# Side-chain replacements in a minibinder against a Saccharospirillum salsuginis outer membrane protein

The binder covers a surface of loops, strands and a short helix on an outer membrane protein from Saccharospirillum salsuginis. Acidic side chains lie there among prolines and aromatic rings. All structures and effects described here are computational predictions, assessed at the binding interface rather than measured.

Target sequence: MPMFTRLITIARCVLVAAGGWVATANADPYVSLSYGNALNATETITIEPDEDAHYEPITFEADFESRGLKLPPFYSFKLGWSYEPRQWRWEVELLHQKLHVPDEDLPPQLEHFEVTHGFNLFLFNLSHPLPNHDLRARLGVGTILAHPDIYIYDENGDPQLADPDKFGEIPGFLDDRYFFGGYALQGAVQKHWALSPRNGLVAELKLMHAKTRLPVYRGEVDVPNTAIAFLLGYEFGG

Starting binder, 81 residues with three helices: MYTDSDKRKLRALKREMKARYKAALKLEAKLKKAKKKAKKKGKDTGKVKPLIDLVQAMLRRAYSGSDQKEMRAYKRRIRSR

Folding the sequences together gives this model.
């Protein structure tokens, strides 16, 4: 990349950051933390082997389980800003979705299929009160940071994970098995109960859809997820 | 689960499918090794090749539509409870 092009890119990043600071200076910040669970739609999972792999394409139906009451928990963290009189909000959200394929859904080529150290949705949301009371509608788009724990039997019958450097993993950032990509969409309705001027309880019903392509042993898998999530939590600020 | 019999049958079917797949992988490895050894010694490999082809066909069908249907049937019976 030419030096001039890099300087322009740096300047653009500085201007975007400065604009963001100005926008937030006129808004009330809030944070929230919620816990819950999801009911997941049945998905057709297709594993496409690499050209030189020993196994053929694998297709199976999976009823993903989020197992929200087990550790690590199913949760949502939000950091955002409210414009007075608490009409528009914008926020970033980390939704820690968990996907487990039950044993009865696993084809014989797989020993294990989980994305439970996170099928993490990073969302940018906008929200506004609904006309008819204290409900709030939320819409968002984002991307996925996933930790696949997917084991495929090798030629000797031993279970194997994807090679850590297969698909441009982010080495040294978290561990070498997190993969960034894909897309996520969400729509939600939230109810808020004030405990004090700056403290409240929140309940949220969220419809979400996400898809990413993850590495597996000598192959790739498309992981779609469509779910209804139920979350209960706490909000500070706004 | 209130239907222990169906749960046991599902587990048994799953174990059998995995065992068949793993056994087929091992058989393929043995046949390929035997073919390589025979070729190195200048022996005829014509009888081994069809066996390798058969095992490879078995591996391609390791999770057939019939297997999937049976697994889904047991799962539905367990869940309807």
């Amino acid at each position: 990349m030419p030096m001039f092009t890099r300087l322009i890119t740096i300047a653009r990043c500085v201007l975007v950051a400065a604009g963001g600071w100005v926008a937030t200076a006129n808004a009330d910040p809030y944070v929230s933390l919620s816990y819950g669970n999801a009911l997941n739609a049945t998905e057709t999972i297709t594993i496409e082997p690499d050209e030189d792999a020993h196994y053929e394409p694998i297709t199976f139906e999976a009823d993903f389980e989020s197992r929200g009451l087990k550790l690590p928990p199913f949760y949502s963290f939000k950091l955002g800003w409210s414009y007075e009189p608490r009409q528009w909000r914008w926020e970033v959200e980390l939704l820690h979705q968990k996907l487990h394929v039950p044993d009865e859904d696993l084809p014989p080529q797989l020993e294990h299929f989980e994305v439970t150290h996170g099928f993490n949705l990073f969302l940018f949301n906008l929200s506004h009160p609904l006309p008819n009371h204290d409900l709030r509608a939320r819409l968002g788009v984002g991307t996925i940071l996933a930790h696949p724990d997917i084991y495929i039997y090798d030629e000797n019958g031993d279970p194997q994970l994807a090679d850590p450097d297969k698909f441009g993993e982010i080495p040294g950032f978290l561990d070498d098995r997190y993969f960034f990509g894909g897309y996520a969409l969400q729509g939600a309705v939230q109810k808020h109960w004030a405990l004090s001027p700056r403290n409240g309880l929140v309940a949220e019903l969220k419809l979400m859809h996400a898809k990413t392509r993850l590495p597996v042993y000598r192959g790739e898998v498309d992981v779609p997820n469509t779910a209804i999530a139920f979350l209960l939590g706490y909000e500070f600020g706004g | 689960m209130y239907t222990d019999s169906d749960k046991r049958k599902l587990r048994a079917l799953k174990r059998e499918m995995k065992a068949r797949y793993k056994a087929a992988l091992k058989l393929e490895a043995k046949l390929k090794k035997a073919k390589k050894k025979a070729k190195k010694k200048g022996k005829d490999t014509g009888k081994v090749k069809p066996l390798i082809d058969l095992v490879q066909a078995m591996l391609r069908r390791a999770y057939s539509g019939s297997d999937q249907k049976e697994m889904r049937a047991y799962k539905r019976r367990i869940r309807s409870r």

Each mutant is made from, and compared with, the best design so far, called the template. All replacements are in the binder.

## K26D

K26, in helix 1, only grazes target N156. Aspartate here is predicted to diminish binding sharply, and the mutant has no reliable placement on the target. The reversed charge may be unwelcome near target E155.

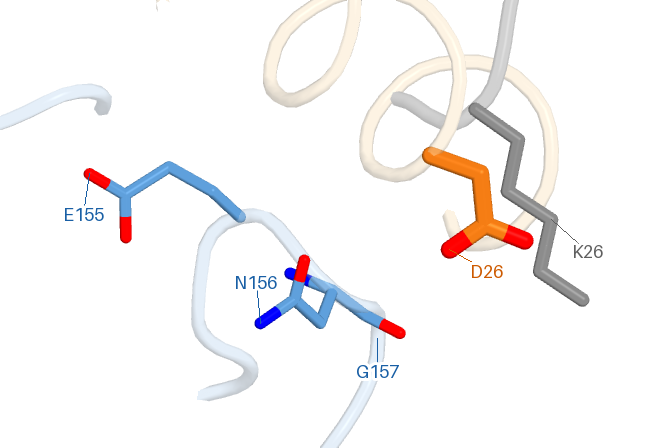
K26D near target E155, N156 and G157, with the old side chain gray, the new one orange and target residues blue. The close-ups each come from a single predicted structure, whose polar contacts are dashed; the text follows the consensus of the predictions, so the two can differ.

## A38M

A38, in helix 1, makes no lasting contact with the target. The mutant scores above the starting design and becomes the template. Methionine stays off the target too, so any benefit is presumably indirect. Binder K18 gains a salt bridge to target E111, and it joins binder Y21 against target Y153, while some contacts with target P107 and P108 lapse.

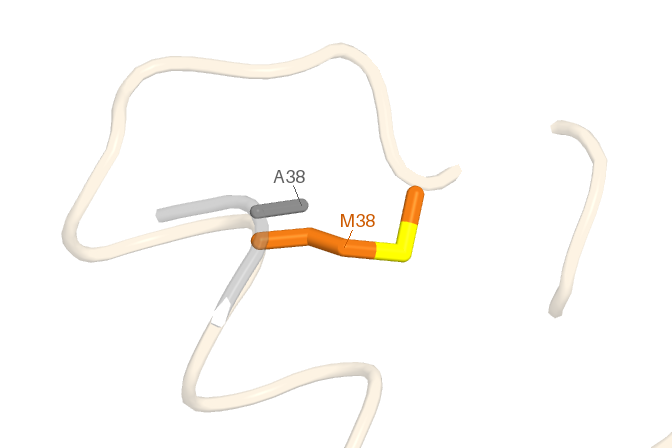
A38M, with no target residue close enough to be drawn.

## K26T/Y63V/Q68W

K26 rests against target N156, and Y63, in helix 2, against target Y55 and E56. Q68, in helix 3, touches target F60 and hydrogen-bonds to the backbone of target E61 and D105. Predicted affinity falls steeply, and no dependable complex emerges. Valine may be too short or tryptophan too bulky, but the replacements cannot be separated.

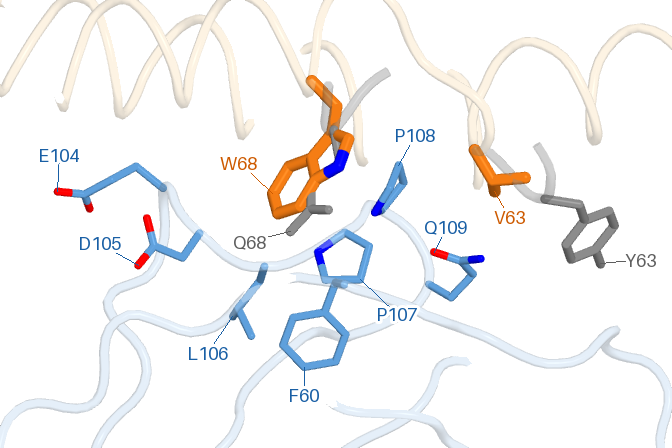
Q68W and Y63V beside target F60 and E104 to Q109.

## K14F/K18V

Both lysines are in helix 1. K14 lies against target L106 and hydrogen-bonds to the backbone there and at P107, while K18 pairs with target E111 and touches Y153. The predicted effect is strongly negative, with the binder's position left uncertain. Neither new side chain can donate a hydrogen bond, a plausible cost beside backbone carbonyls, though neither is tested alone.

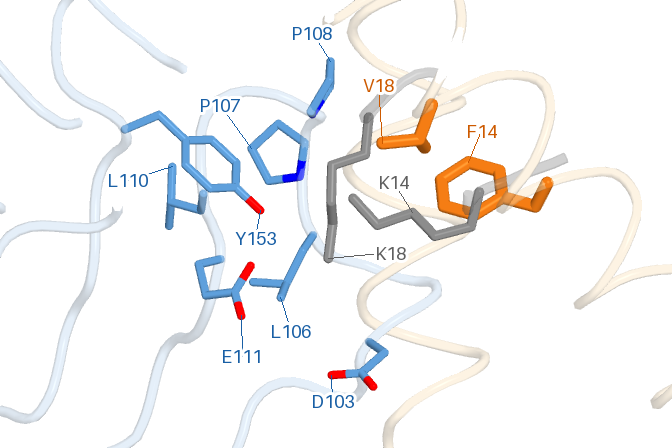
K14F/K18V laid onto the template's pose, near target D103, L106, P107, E111 and Y153.

## K26R

K26 leans on target N156. With arginine, predicted affinity is essentially unchanged, and the template is kept. R26 hydrogen-bonds to that residue's backbone, as other contacts come and go. Together with K26D, this suggests that charge matters more here than the choice of basic residue.

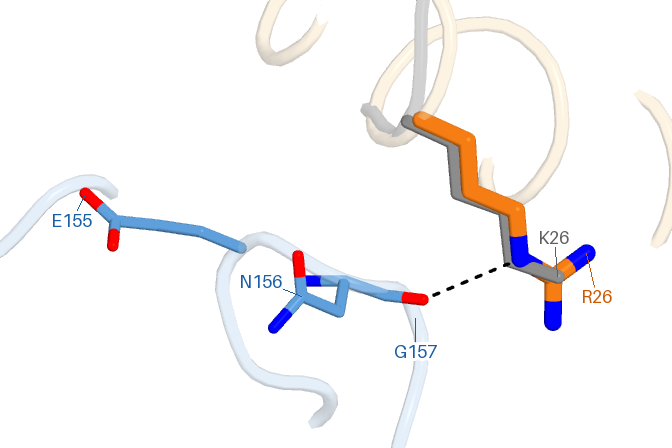
K26R beside target E155, N156 and G157.

## K22Q/K75S

K22, in helix 1, touches target Y153 and G157, and K75, in helix 3, forms salt bridges with target E104 and D105. This mutant scores far below the template and finds no convincing pose. Removing two positive charges opposite an acidic surface is a likely cause.

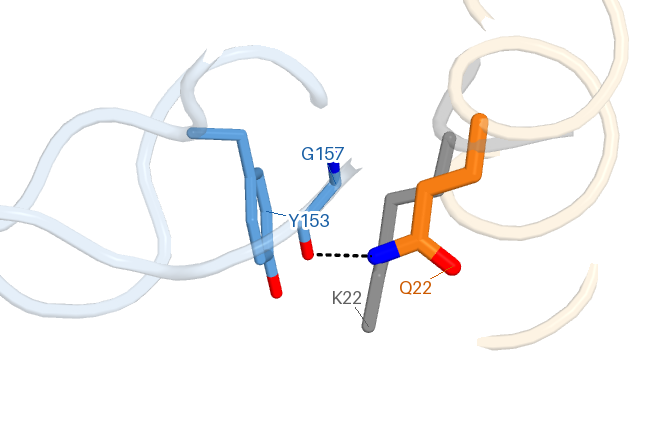
K22Q beside target Y153 and G157.

## Q68H/M71F

In helix 3, Q68 touches target F60 and bonds to the backbone of E61 and D105, while M71 meets target E104. The predicted effect is neutral, so the template stays. H68 keeps the links to target F60 and E61 but not D105, and F71 makes no stable contact. A new salt bridge from binder K75 to target D63 may help offset the losses.

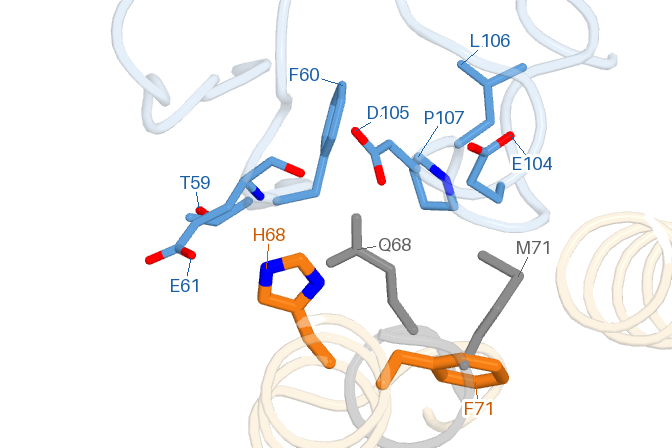
Q68H/M71F near target F60, E61, E104 and D105.

## K18M/Y21I/M71N

K18 contacts target E111 and Y153, Y21 in helix 1 lies against target P108, Q109 and Y153, and M71 touches target E104. The set is predicted to diminish binding severely, leaving no trustworthy pose. Aromatic rings sit well against proline, so losing Y21 could matter, but its share is unresolved.

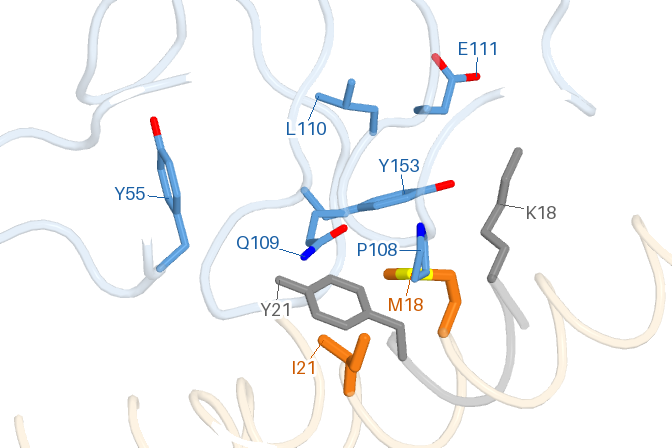
K18M and Y21I near target P108, Q109, E111 and Y153.

## K22I/Y63N/K75F

K22 contacts target Y153 and G157, Y63 contacts target Y55 and E56, and K75 pairs with target E104 and D105. Predicted affinity falls a long way, and the complex cannot be modelled with confidence. As with K22Q/K75S, the lost charges may be responsible, here compounded by the loss of a ring.

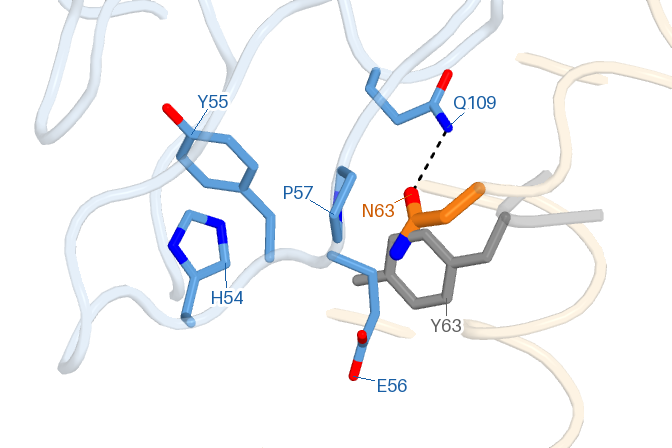
Y63N near target H54 to P57 and Q109.

## D67M/R79L

In helix 3, D67 just brushes target P108, and R79 has no persistent partner. The mutant scores below the template. Neither new side chain engages the target, and the salt bridge from binder K18 to target E111 disappears. That loss is a doubtful explanation, since Q68H/M71F shares it at no evident cost.

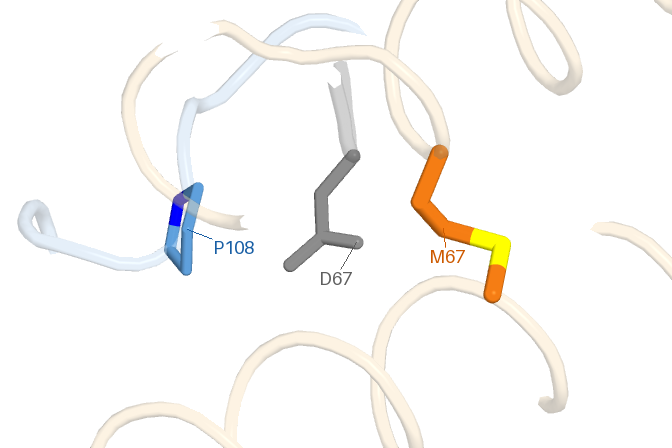
D67M beside target P108.

## E28R

E28, in helix 1, has no regular contact with the target. Arginine is predicted to boost binding, and this mutant becomes the template. R28 hydrogen-bonds to the backbone of target H54, and binder Y63 shifts from target E56 toward P107. Both the added bond and the more positive charge probably help, although the bridge from binder K18 to target E111 is lost.

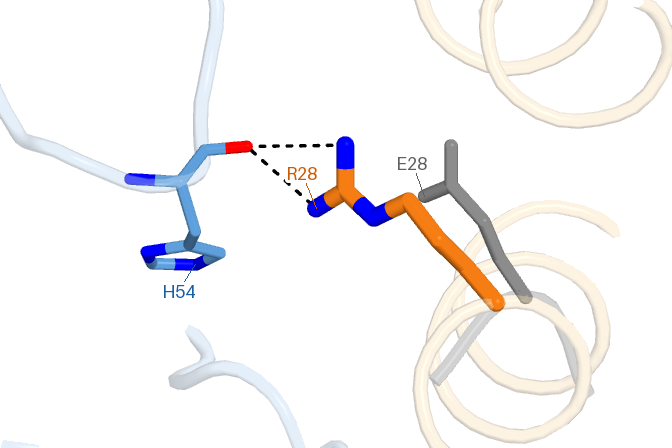
E28R beside target H54.

## R28H

R28 bonds to the backbone of target H54. With histidine, predicted affinity falls, so arginine is retained. H28 fails to hold the target, supporting the idea that this position needs a long, positively charged donor.

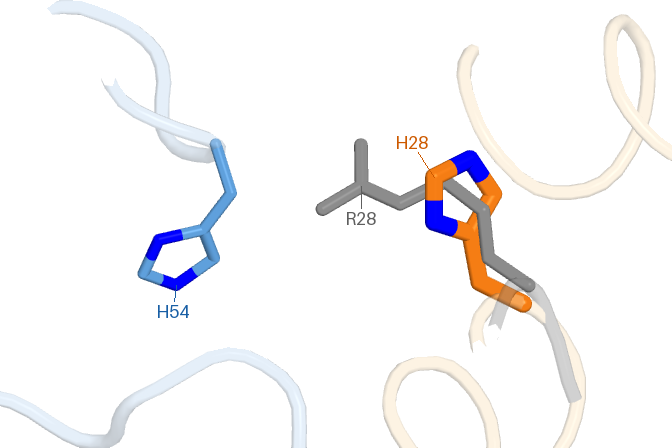
R28H beside target H54.

## K18I

In this template K18 touches target Y153 without a salt bridge. The mutant scores level with the template and is not carried forward. I18 contacts both P108 and Y153 of the target, suggesting that hydrocarbon contact can suffice here.

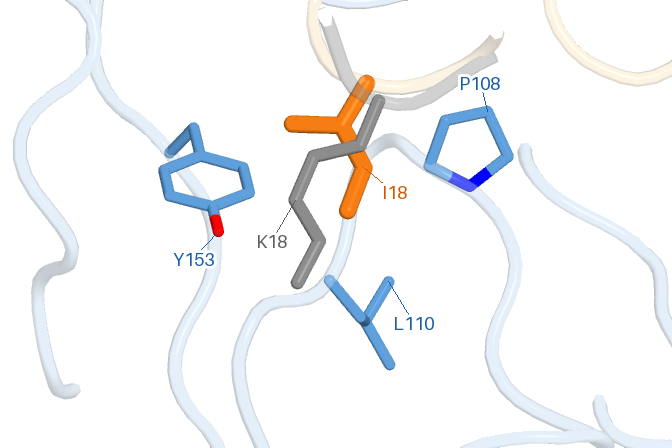
K18I near target P108, L110 and Y153.

## Y63R

Y63 now sits against target F60, P107 and P108. The predicted effect of arginine is strongly negative, and no secure pose remains. This largely nonpolar patch seems to prefer a ring to a charge, consistent with the mutants containing Y63V and Y63N. Extra positive charge is therefore not favored everywhere.

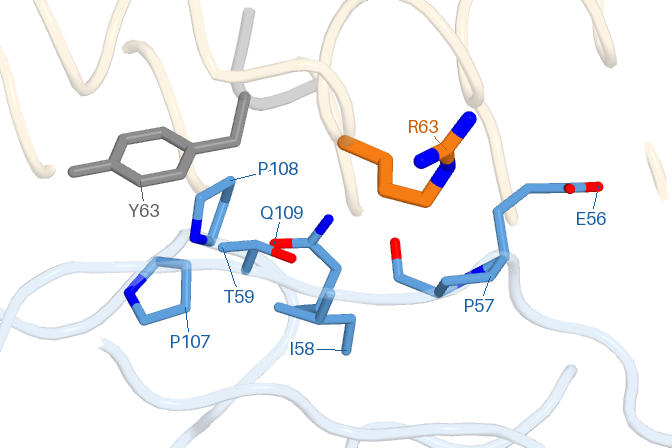
Y63R laid onto the template's pose, near target E56 to T59 and P107 to Q109.

## R79I

R79 forms a salt bridge with target D63 in this template. Isoleucine leaves predicted binding about where it was, and the template stands. I79 loses touch with the target, while binder R72 gains a bridge to target D105. The bridge from this end of the chain appears dispensable.

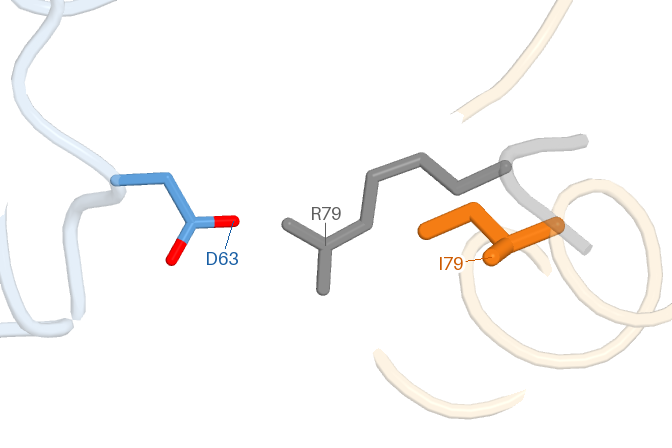
R79I near target D63.

## K14R/K22R/Q68Y

K14 touches target E104 and bonds to the backbone of L106, K22 meets target Y153 and G157, and Q68 only skims target T59 and F60. Predicted affinity rises, and all three replacements enter the template.

R14 hydrogen-bonds to the target backbone at D103, L106, P107, L110 and E111, as a guanidinium group is well shaped to do. R22 keeps target Y153 and bonds to the backbone of G157. Y68 lies among target F60, D105, L106 and P107, with bonds to the backbone of E61 and D105. Binder K18 also regains target E111. Any of these could contribute to the gain.

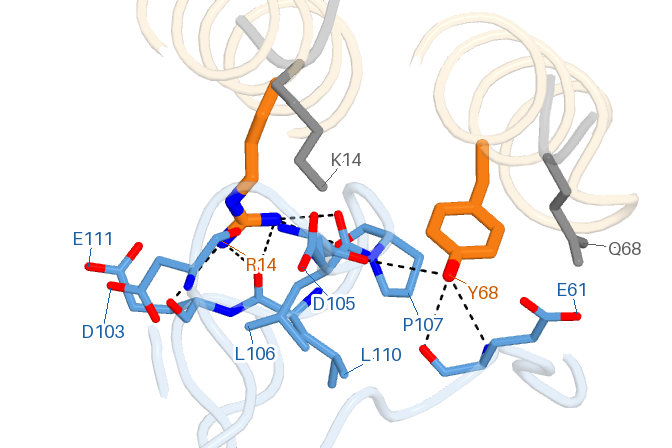
K14R and Q68Y near target E61, D103, D105 to P107, L110 and E111.

## A62V/R76H

A62, in helix 2, hydrogen-bonds through its backbone to target Q109, and R76, in helix 3, has no consistent partner. The predicted effect is positive, making this the template. V62 nestles against target Q109, and H76 lightly touches target E61. A snugger fit from valine is plausible, but the pair is only tested together.

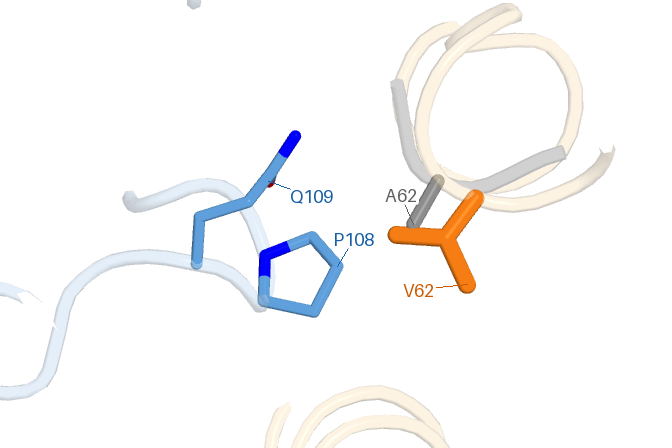
A62V beside target P108 and Q109.

## R14K/Y21F

R14 bonds to the target backbone at D103, P107, L110 and E111, and Y21 contacts target P108, Q109 and Y153. The mutant scores far below the template. F21 preserves the ring's contacts, whereas K14 keeps only the bond to target L110 and a contact with L106. The lost arginine network is the likelier cause, though a role for the tyrosine hydroxyl is not excluded.

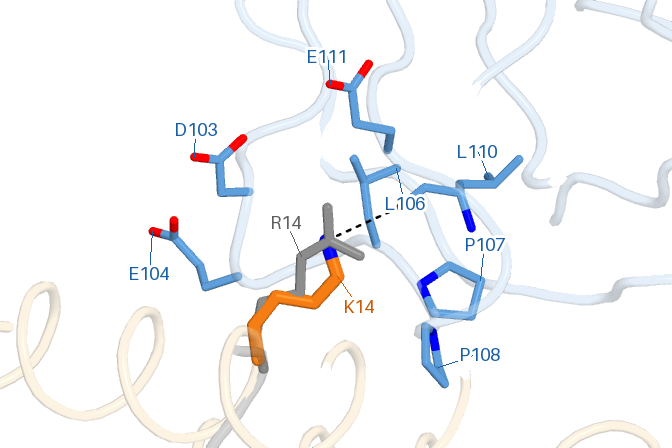
R14K near target D103, E104, L106 to P108, L110 and E111.

## The final design

The best design carries K14R/K22R/E28R/A38M/A62V/Q68Y/R76H. It scores far above the start, with a confidently predicted interface.

Final sequence: MYTDSDKRKLRALRREMKARYRAALKLRAKLKKAKKKMKKKGKDTGKVKPLIDLVQAMLRRVYSGSDYKEMRAYKHRIRSR

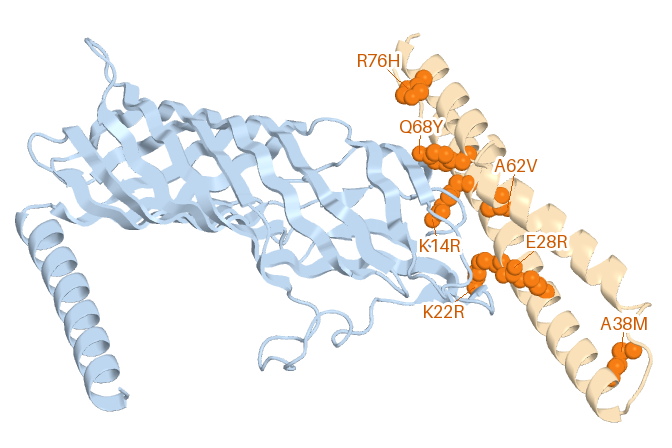
The final complex, with the target pale blue, the binder pale orange and side chains that differ from the start as orange spheres.

## What the target wants from a binder

The predictions favor long, basic hydrogen-bond donors along binder helix 1. R14 engages the target backbone between D103 and E111, and R22 reaches target G157. Arginine is also preferred at binder position 28, although its bond to target H54 does not persist in the final model. In helix 3, binder R72 and K75 pair with target D63 and D105.

Aromatic side chains supply much of the packing: binder Y21 against target P108, Q109 and Y153, Y63 against target Y55 and E56, and Y68 against target F60, L106 and P107. Binder V62 adds a small nonpolar contact with target Q109, while positions 18 and 79 tolerate isoleucine in the template tested.

The predictions disfavor aspartate at binder position 26, histidine at 28 and arginine at 63. Evidence from combined replacements also argues against giving up R14, removing the ring at 21, or neutralizing positions 22 and 75 together.